Interviewer: The target is L-threonylcarbamoyladenylate synthase from Streptomyces.

Target sequence: MDILTPQHIDRAAAMLADGRLVAVPTARWYMLCARADHPSAIEAIFRAKQRPADKPLLLVIDQPARAQQLFQLTGDAHTLMNRLWPGDLALRLPWQPGHNAPAGIGAPALVSCPDKTLGHLVQDARVPLAASAVSISPPHAGTDDHPALTIADVAAFNTRTCAGITAVIDGGICPLAQHMTIVDCPIDAAARMHRPGTVHPRAVAAALTHAGEGVHRVA

Starting minibinder: MKKKFSFEEYLKLYKKFLDNYGSEKGDELEKEVRDYLEERLTDEVFKEVKEKIRRSQPGYFDFI

Predicted starting complex, target first:
């Protein structure tokens, strides 16, 4: 497993383009990433994590405009994307008619447009990524299993599971050890907080409360 | 030499950072928490920190 500095995100993106697995720091924990459109790379993530097939991976996109291409977006979804993306917020979004979810992603998709290192990585890869925490997934996770907070944790996971992680980007210790916030955006209902996390519930509520306050701009 | 770790100090910094996540102040606090951890953590203390965070988050393993 290669240890890369943040200045070499382009090397990590090239490895992802080749269908290889890369570990990436966030403020929460290290994420195990692969190209979302490569079924064998996705299968490698599920195998390494012992992840149940009914627990889909996070879809990571490079920019909010990609969500417009792939998903049916409500007014609430547009508002959340415009005000809180890029950021550590996941939206649960239904696929557009005629789009098939990639293996392991799910329908509806759990979608993130992140900032910082993971955001820069997906922008350089120019294709969506599938991601999950560097950890054994429940129910196979033991009491001592935790998401990787350091590159040493990633290396131990890689050795223990034989995951075949090609590289890790060294972001130091992840300081939060916290879930990302998930908001459901179904077509036939108002947006709903699924799980509070790093983006505070008040920030989500404030974004949605101001949705009708847009003004036509005269330049 | 590692500085002495205080779990109470860490939790105060952690909560302050989490409450401000996504803001300019949050970015400054992220650095403070990161520096605090890097200056003070041994392997033994790190295991204790992970376990306490795990217990404090409902559904911690549901989406990992």
């Amino acid at each position: 497993m290669d240890i890369l500095t943040p200045q070499h995100i382009d090397r990590a993106a090239a490895m992802l383009a080749d269908g290889r697995l890369v570990a990436v720091p966030t403020a929460r924990w290290y994420m195990l990433c692969a190209r979302a459109d490569h079924p064998s790379a996705i299968e490698a993530i599920f195998r390494a994590k012992q992840r149940p097939a009914d627990k889909p991976l996070l879809l990571v996109i490079d920019q909010p405009a990609r969500a417009q291409q792939l998903f049916q977006l409500t007014g609430d979804a547009h508002t959340l994307m415009n005000r809180l993306w890029p950021g550590d917020l996941a939206l649960r979004l239904p696929w557009q008619p005629g789009h098939n979810a990639p293996a392991g992603i799910g329908a509806p998709a759990l979608v993130s447009c992140p900032d910082k290192t993971l955001g820069h990585l997906v922008q350089d890869a120019r294709v969506p990524l599938a991601a999950s925490a560097v950890s054994i997934s429940p129910p196979h996770a033991g009491t001592d299993d935790h998401p990787a907070l350091t590159i040493a944790d990633v290396a131990a996971f890689n050795t223990r599971t034989c995951a075949g992680i090609t590289a890790v980007i060294d972001g130091g210790i992840c300081p939060l050890a916290q879930h990302m916030t998930i908001v459901d955006c179904p077509i036939d209902a108002a947006a709903r907080m699924h799980r509070p996390g790093t983006v505070h519930p008040r920030a989500v509520a404030a974004a949605l409360t101001h949705a009708g306050e847009g003004v036509h701009r005269v330049a | 030499m590692k500085k002495k770790f205080s779990f109470e100090e860490y939790l105060k910094l952690y909560k302050k950072f989490l409450d401000n996540y996504g803001s300019e102040k949050g970015d400054e606090l992220e650095k403070e928490v990161r520096d605090y951890l890097e200056e003070r953590l041994t392997d033994e203390v790190f295991k204790e920190v992970k376990e306490k965070i795990r217990r404090s988050q409902p559904g911690y393993f549901d989406f990992i």

Designer: All structures and binding outcomes here are computed, not measured.

Interviewer: The binder's Glu30, in helix 2, forms a salt bridge with target Lys116 and touches Pro175. What does Glu30Leu do?

Designer: It underperforms badly in silico. No reliable binding pose emerges, perhaps because leucine cannot pair with the lysine's charge.

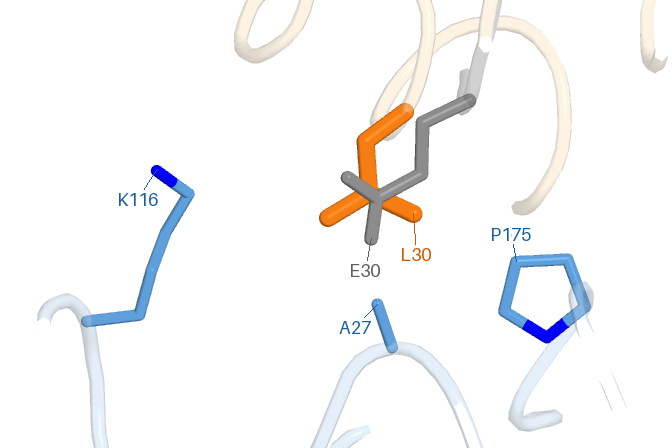
Glu30Leu, with the old side chain gray, the new one orange, and target Ala27, Lys116 and Pro175 blue. Dashes in these pictures mark polar contacts in a single prediction; the discussion ignores those that don't recur across predictions.

Interviewer: In helix 1, Tyr14 rests on target Leu176 and hydrogen-bonds to its backbone. What about Tyr14Arg?

Designer: This is a far better predicted binder and becomes the reference, on which swaps are built and judged. Arginine keeps both contacts and adds a hydrogen bond to target Gln178, while binder Tyr21 gains one to target Asp115. Those polar links may explain the gain.

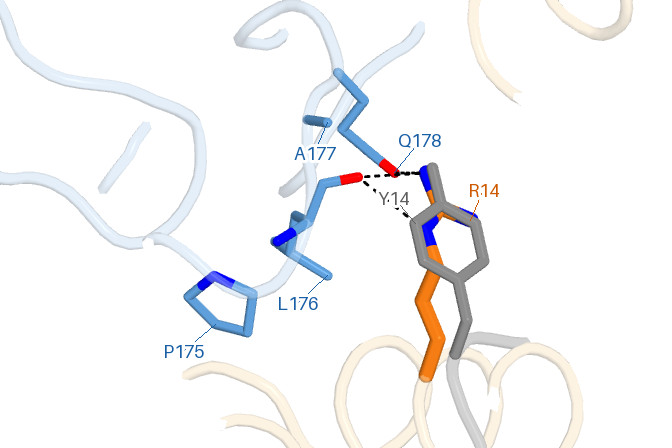
Tyr14Arg beside target Leu176 and Gln178.

Interviewer: And if Arg14Met replaces that arginine, with its bonds to target Leu176 and Gln178?

Designer: Binding becomes much less likely, by the model, and the placement is uncertain. Methionine's side chain lacks the hydrogen-bond donors of tyrosine and arginine, so length alone seems insufficient.

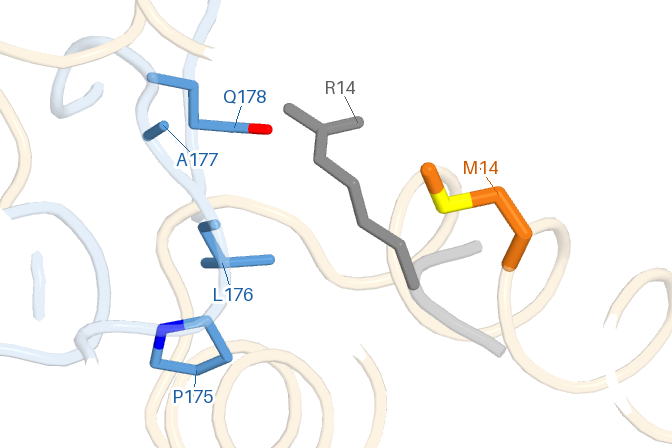
Arg14Met laid onto the reference pose, near target Leu176 and Gln178.

Interviewer: Binder Glu51, in helix 3, only grazes target His146. How does Glu51Ile fare?

Designer: It is predicted to be neutral, so the reference stands. Isoleucine finds no lasting partner, suggesting a peripheral position.

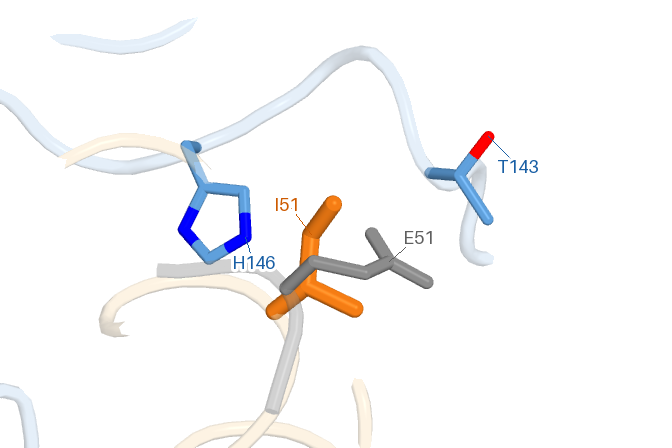
Glu51Ile with target Thr143 and His146.

Interviewer: The reference's Glu30 still pairs with target Lys116. What happens with Glu30Thr?

Designer: The design is a far poorer predicted binder. Threonine merely brushes target Pro175, and the salt bridge disappears. Neither a hydrophobic nor a small polar residue substitutes, which points to glutamate's charge and reach.

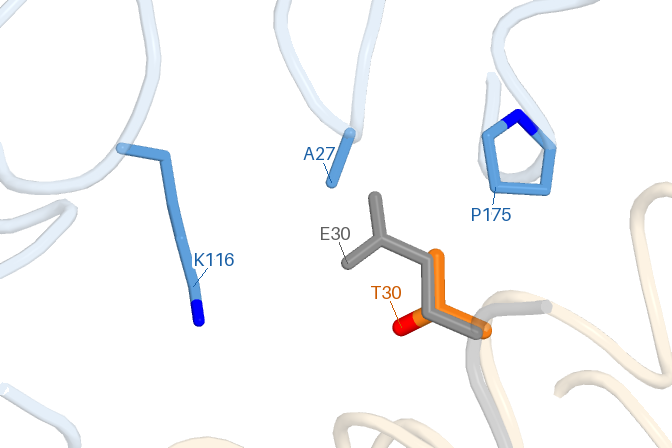
Glu30Thr near target Lys116 and Pro175.

Interviewer: In helix 3, Phe46 lies against target Leu149 and Thr150, and binder Arg54 against target His146. What of Phe46Leu with Arg54Ile?

Designer: The pair outperforms the reference in silico, and both swaps carry forward. Leu46 keeps the same partners, while Ile54 settles against target Trp29, Pro147 and Ala177. That nonpolar patch plausibly suits isoleucine, though neither swap can be credited alone.

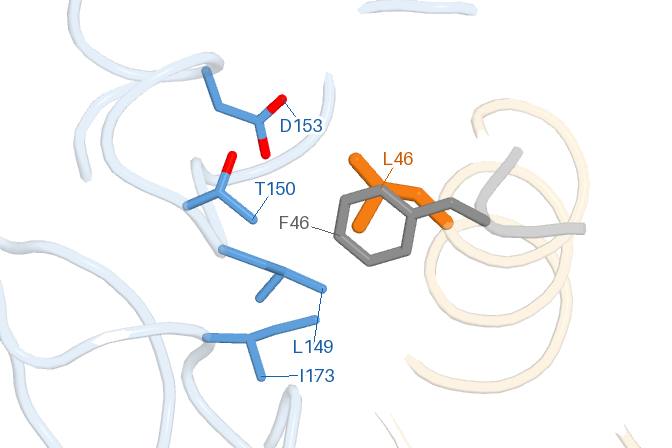
Phe46Leu beside target Leu149 and Thr150.

Interviewer: Tyr60, in the binder's tail loop, hydrogen-bonds to the backbone of target Asp145. Does Tyr60Phe matter?

Designer: Predicted binding hardly moves, so tyrosine stays. Phenylalanine leans on target Pro147 and His179, possibly offsetting the lost bond.

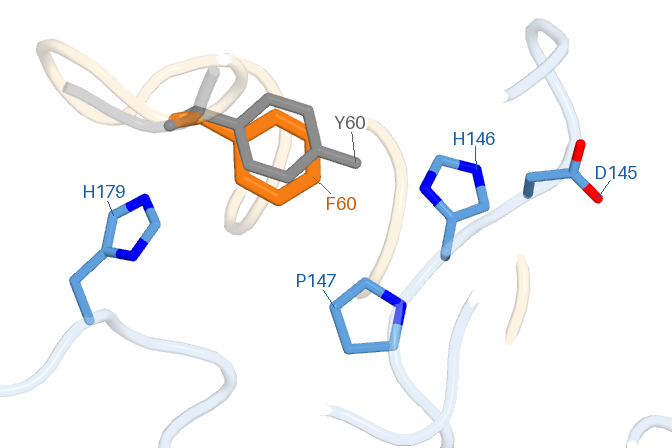
Tyr60Phe among target Asp145, Pro147 and His179.

Interviewer: Leu18, in helix 1, touches target Leu176, Gln178 and Thr198. How about Leu18Lys?

Designer: The design is about as likely to bind, by the model. Lysine loses Leu176 but keeps the other two and hydrogen-bonds to the backbone of target Gly197. Its hydrocarbon stem probably does part of leucine's job.

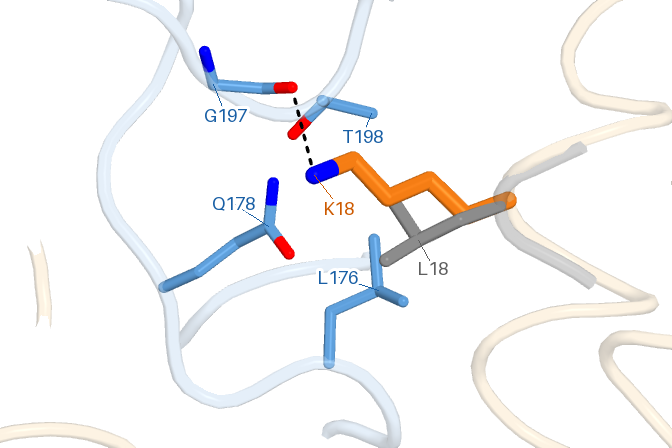
Leu18Lys with target Gln178, Gly197 and Thr198.

Interviewer: The tail's Phe61 sits against target Pro138, and its backbone bonds to target Lys55. What follows from Phe61Gly?

Designer: The prediction is neutral. The ring contact goes, but the backbone bond, which needs no side chain, survives and may suffice.

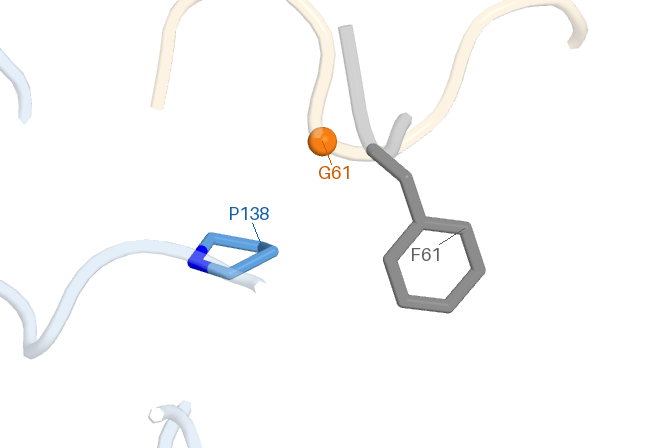
Phe61Gly beside target Pro138.

Interviewer: In helix 3, Lys50 pairs with target Asp153 and touches His146 and Leu149, while binder Arg55 meets target Thr143. What about Lys50Tyr with Arg55Asn?

Designer: They roughly match the reference in silico. Tyrosine contacts target His146 and Pro147, and asparagine has no stable partner. A new salt bridge from binder Lys47 to target Asp144 may compensate for the lost one.

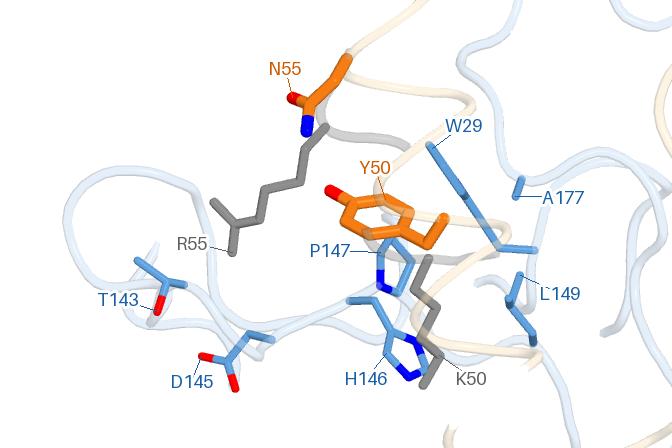
Lys50Tyr and Arg55Asn near target Thr143, His146 and Pro147.

Interviewer: Glu38, in helix 2, touches target Ile173 and bonds to its backbone. How does Glu38Pro compare?

Designer: It is a comparable predicted binder. Proline only skims Ile173 and tends to disrupt helices, so the contacts don't explain this tolerance.

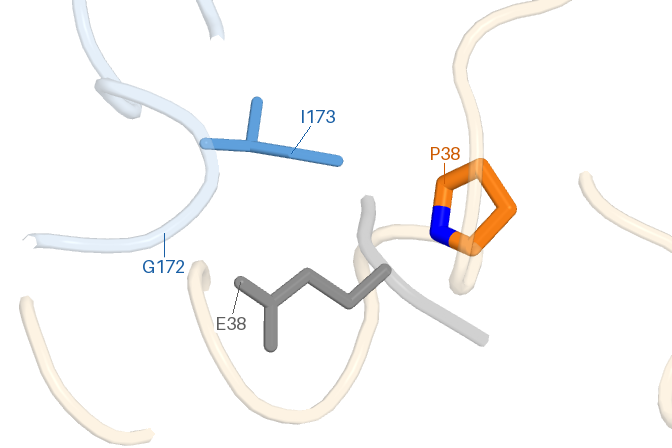
Glu38Pro beside target Gly172 and Ile173.

Interviewer: Binder Glu51 sits near the like-charged target Asp144. The tail's Gln57 bonds to the backbones of target Ala177 and His179 and touches Gln178. What do Glu51Asp and Gln57Asn do?

Designer: Together they are predicted to be neutral. Aspartate hydrogen-bonds to target His146, and asparagine's shorter amide preserves glutamine's contacts. Binder Glu30 loses its salt bridge here, so that bridge may not be glutamate's whole contribution.

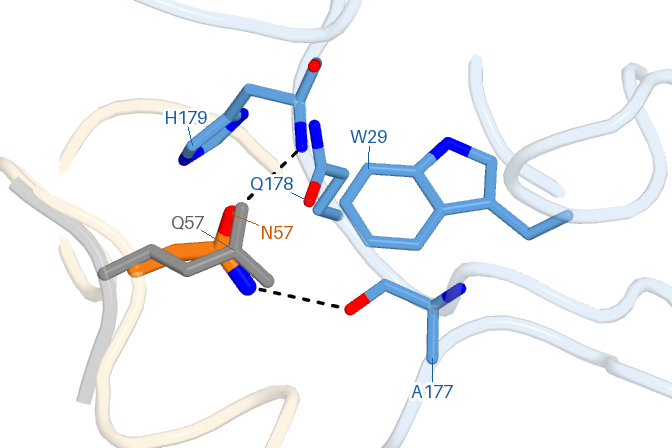
Gln57Asn with target Ala177, Gln178 and His179.

Interviewer: Tyr10, in helix 1, hydrogen-bonds to the backbone of target Pro175. And Tyr10Glu?

Designer: That swap is predicted to be deleterious. Glutamate scarcely reaches Pro175, and binder Arg14 loses its bond to target Gln178. A likely cause is that a carboxylate cannot donate a hydrogen bond to proline's carbonyl.

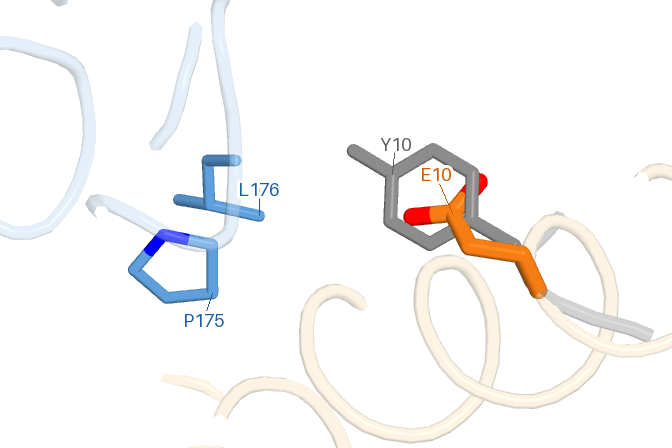
Tyr10Glu near target Pro175 and Leu176.

Interviewer: Binder Arg55 rests on target Thr143. What does Arg55Gly change?

Designer: Very little, by the model. Glycine holds no contact, like asparagine before it, so this side chain appears dispensable.

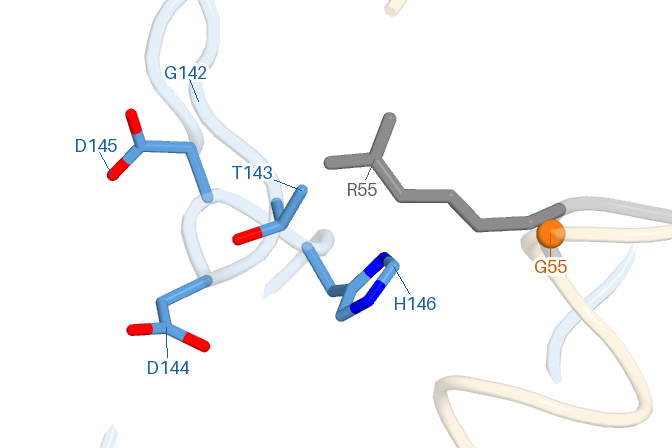
Arg55Gly alongside target Thr143 and Asp144.

Interviewer: In the tail, Phe61 contacts target Pro138 and Lys55, and Phe63 lies on target Arg195. What about Phe61Trp with Phe63Asp?

Designer: The design performs much like the reference in silico. Tryptophan keeps only Pro138, while aspartate forms salt bridges with target Arg51 and Lys55. Losses elsewhere, including binder Glu30's bridge, may cancel any gain.

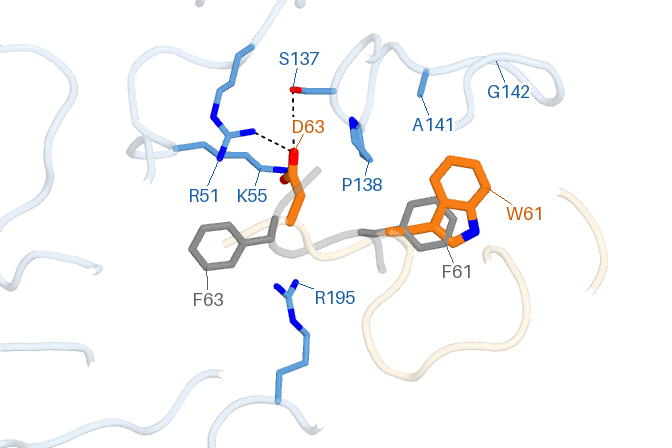
Phe61Trp and Phe63Asp among target Arg51, Lys55, Pro138 and Arg195.

Interviewer: Phe17, in helix 1, touches target Ala27 and Leu176. How does Phe17Val do?

Designer: It comes out neutral in the predictions. Valine retains Leu176, and binder Asp19 gains a salt bridge to target Arg202, so a smaller hydrophobic residue seems adequate.

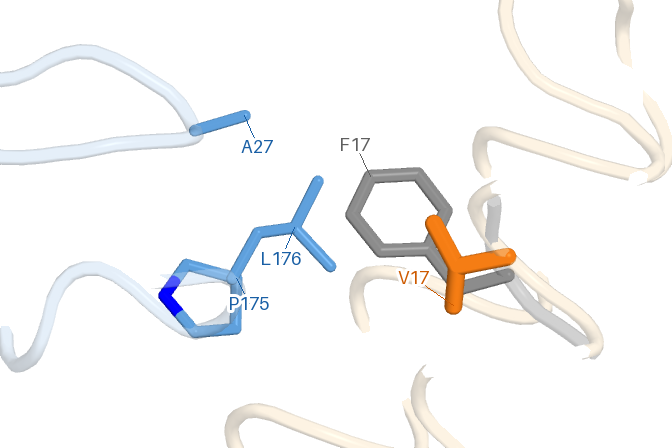
Phe17Val near target Ala27 and Leu176.

Interviewer: Lys47, in helix 3, grazes target Asp144, while binder Gln57 bonds to target Ala177 and His179. What of Lys47Asn with Gln57Arg?

Designer: Binding is about equally likely, by the model. Neither new residue holds a target contact. New links from binder Arg55 to target His146 and binder Tyr60 to target Pro147 might compensate.

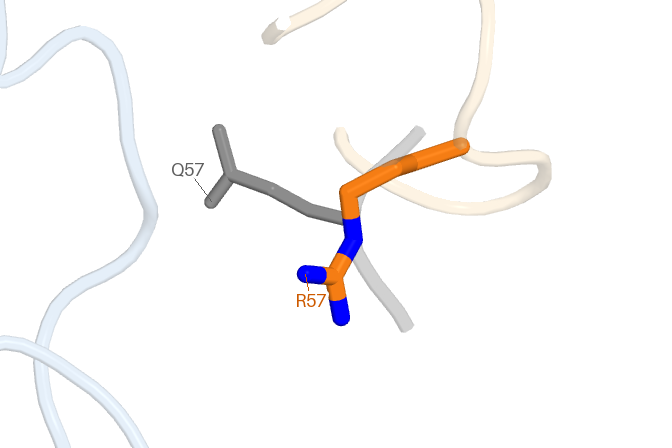
Gln57Arg, with the old binder laid onto the new pose.

Interviewer: Which design ranks best overall?

Designer: The one carrying Tyr14Arg, Phe46Leu and Arg54Ile, a far better predicted binder than the start, with a confidently modelled interface.

Its sequence: MKKKFSFEEYLKLRKKFLDNYGSEKGDELEKEVRDYLEERLTDEVLKEVKEKIIRSQPGYFDFI

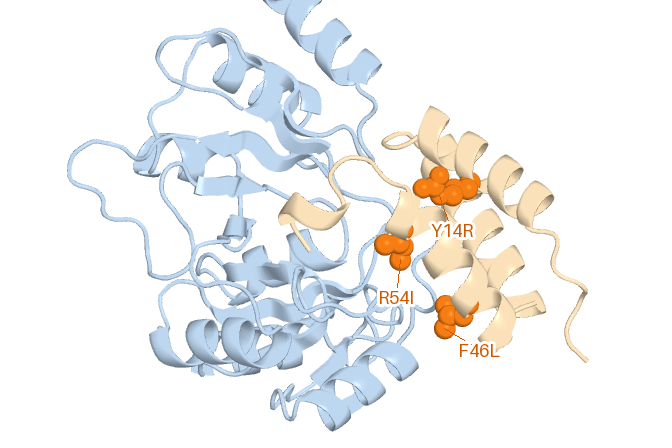
The final complex, with the target pale blue, the binder pale orange, and the side chains from Tyr14Arg, Phe46Leu and Arg54Ile as orange spheres.

Interviewer: So what does this target want from a binder?

Designer: The predictions favor hydrogen-bond donors facing the target loop from Pro175 to Gln178, namely tyrosine at binder position 10 and especially arginine at 14. They also favor glutamate at 30, near target Lys116. In helix 3, they prefer leucine at 46 together with isoleucine at 54, the former against target Leu149 and Thr150, the latter against target Trp29, Pro147 and Ala177.

Binder positions 17, 18, 38, 47, 50, 51 and 55 and the tail tolerate the swaps tried, without predicted gain. The swaps to avoid, by the model, are those that remove a donor at 10 or 14 or the negative charge at 30.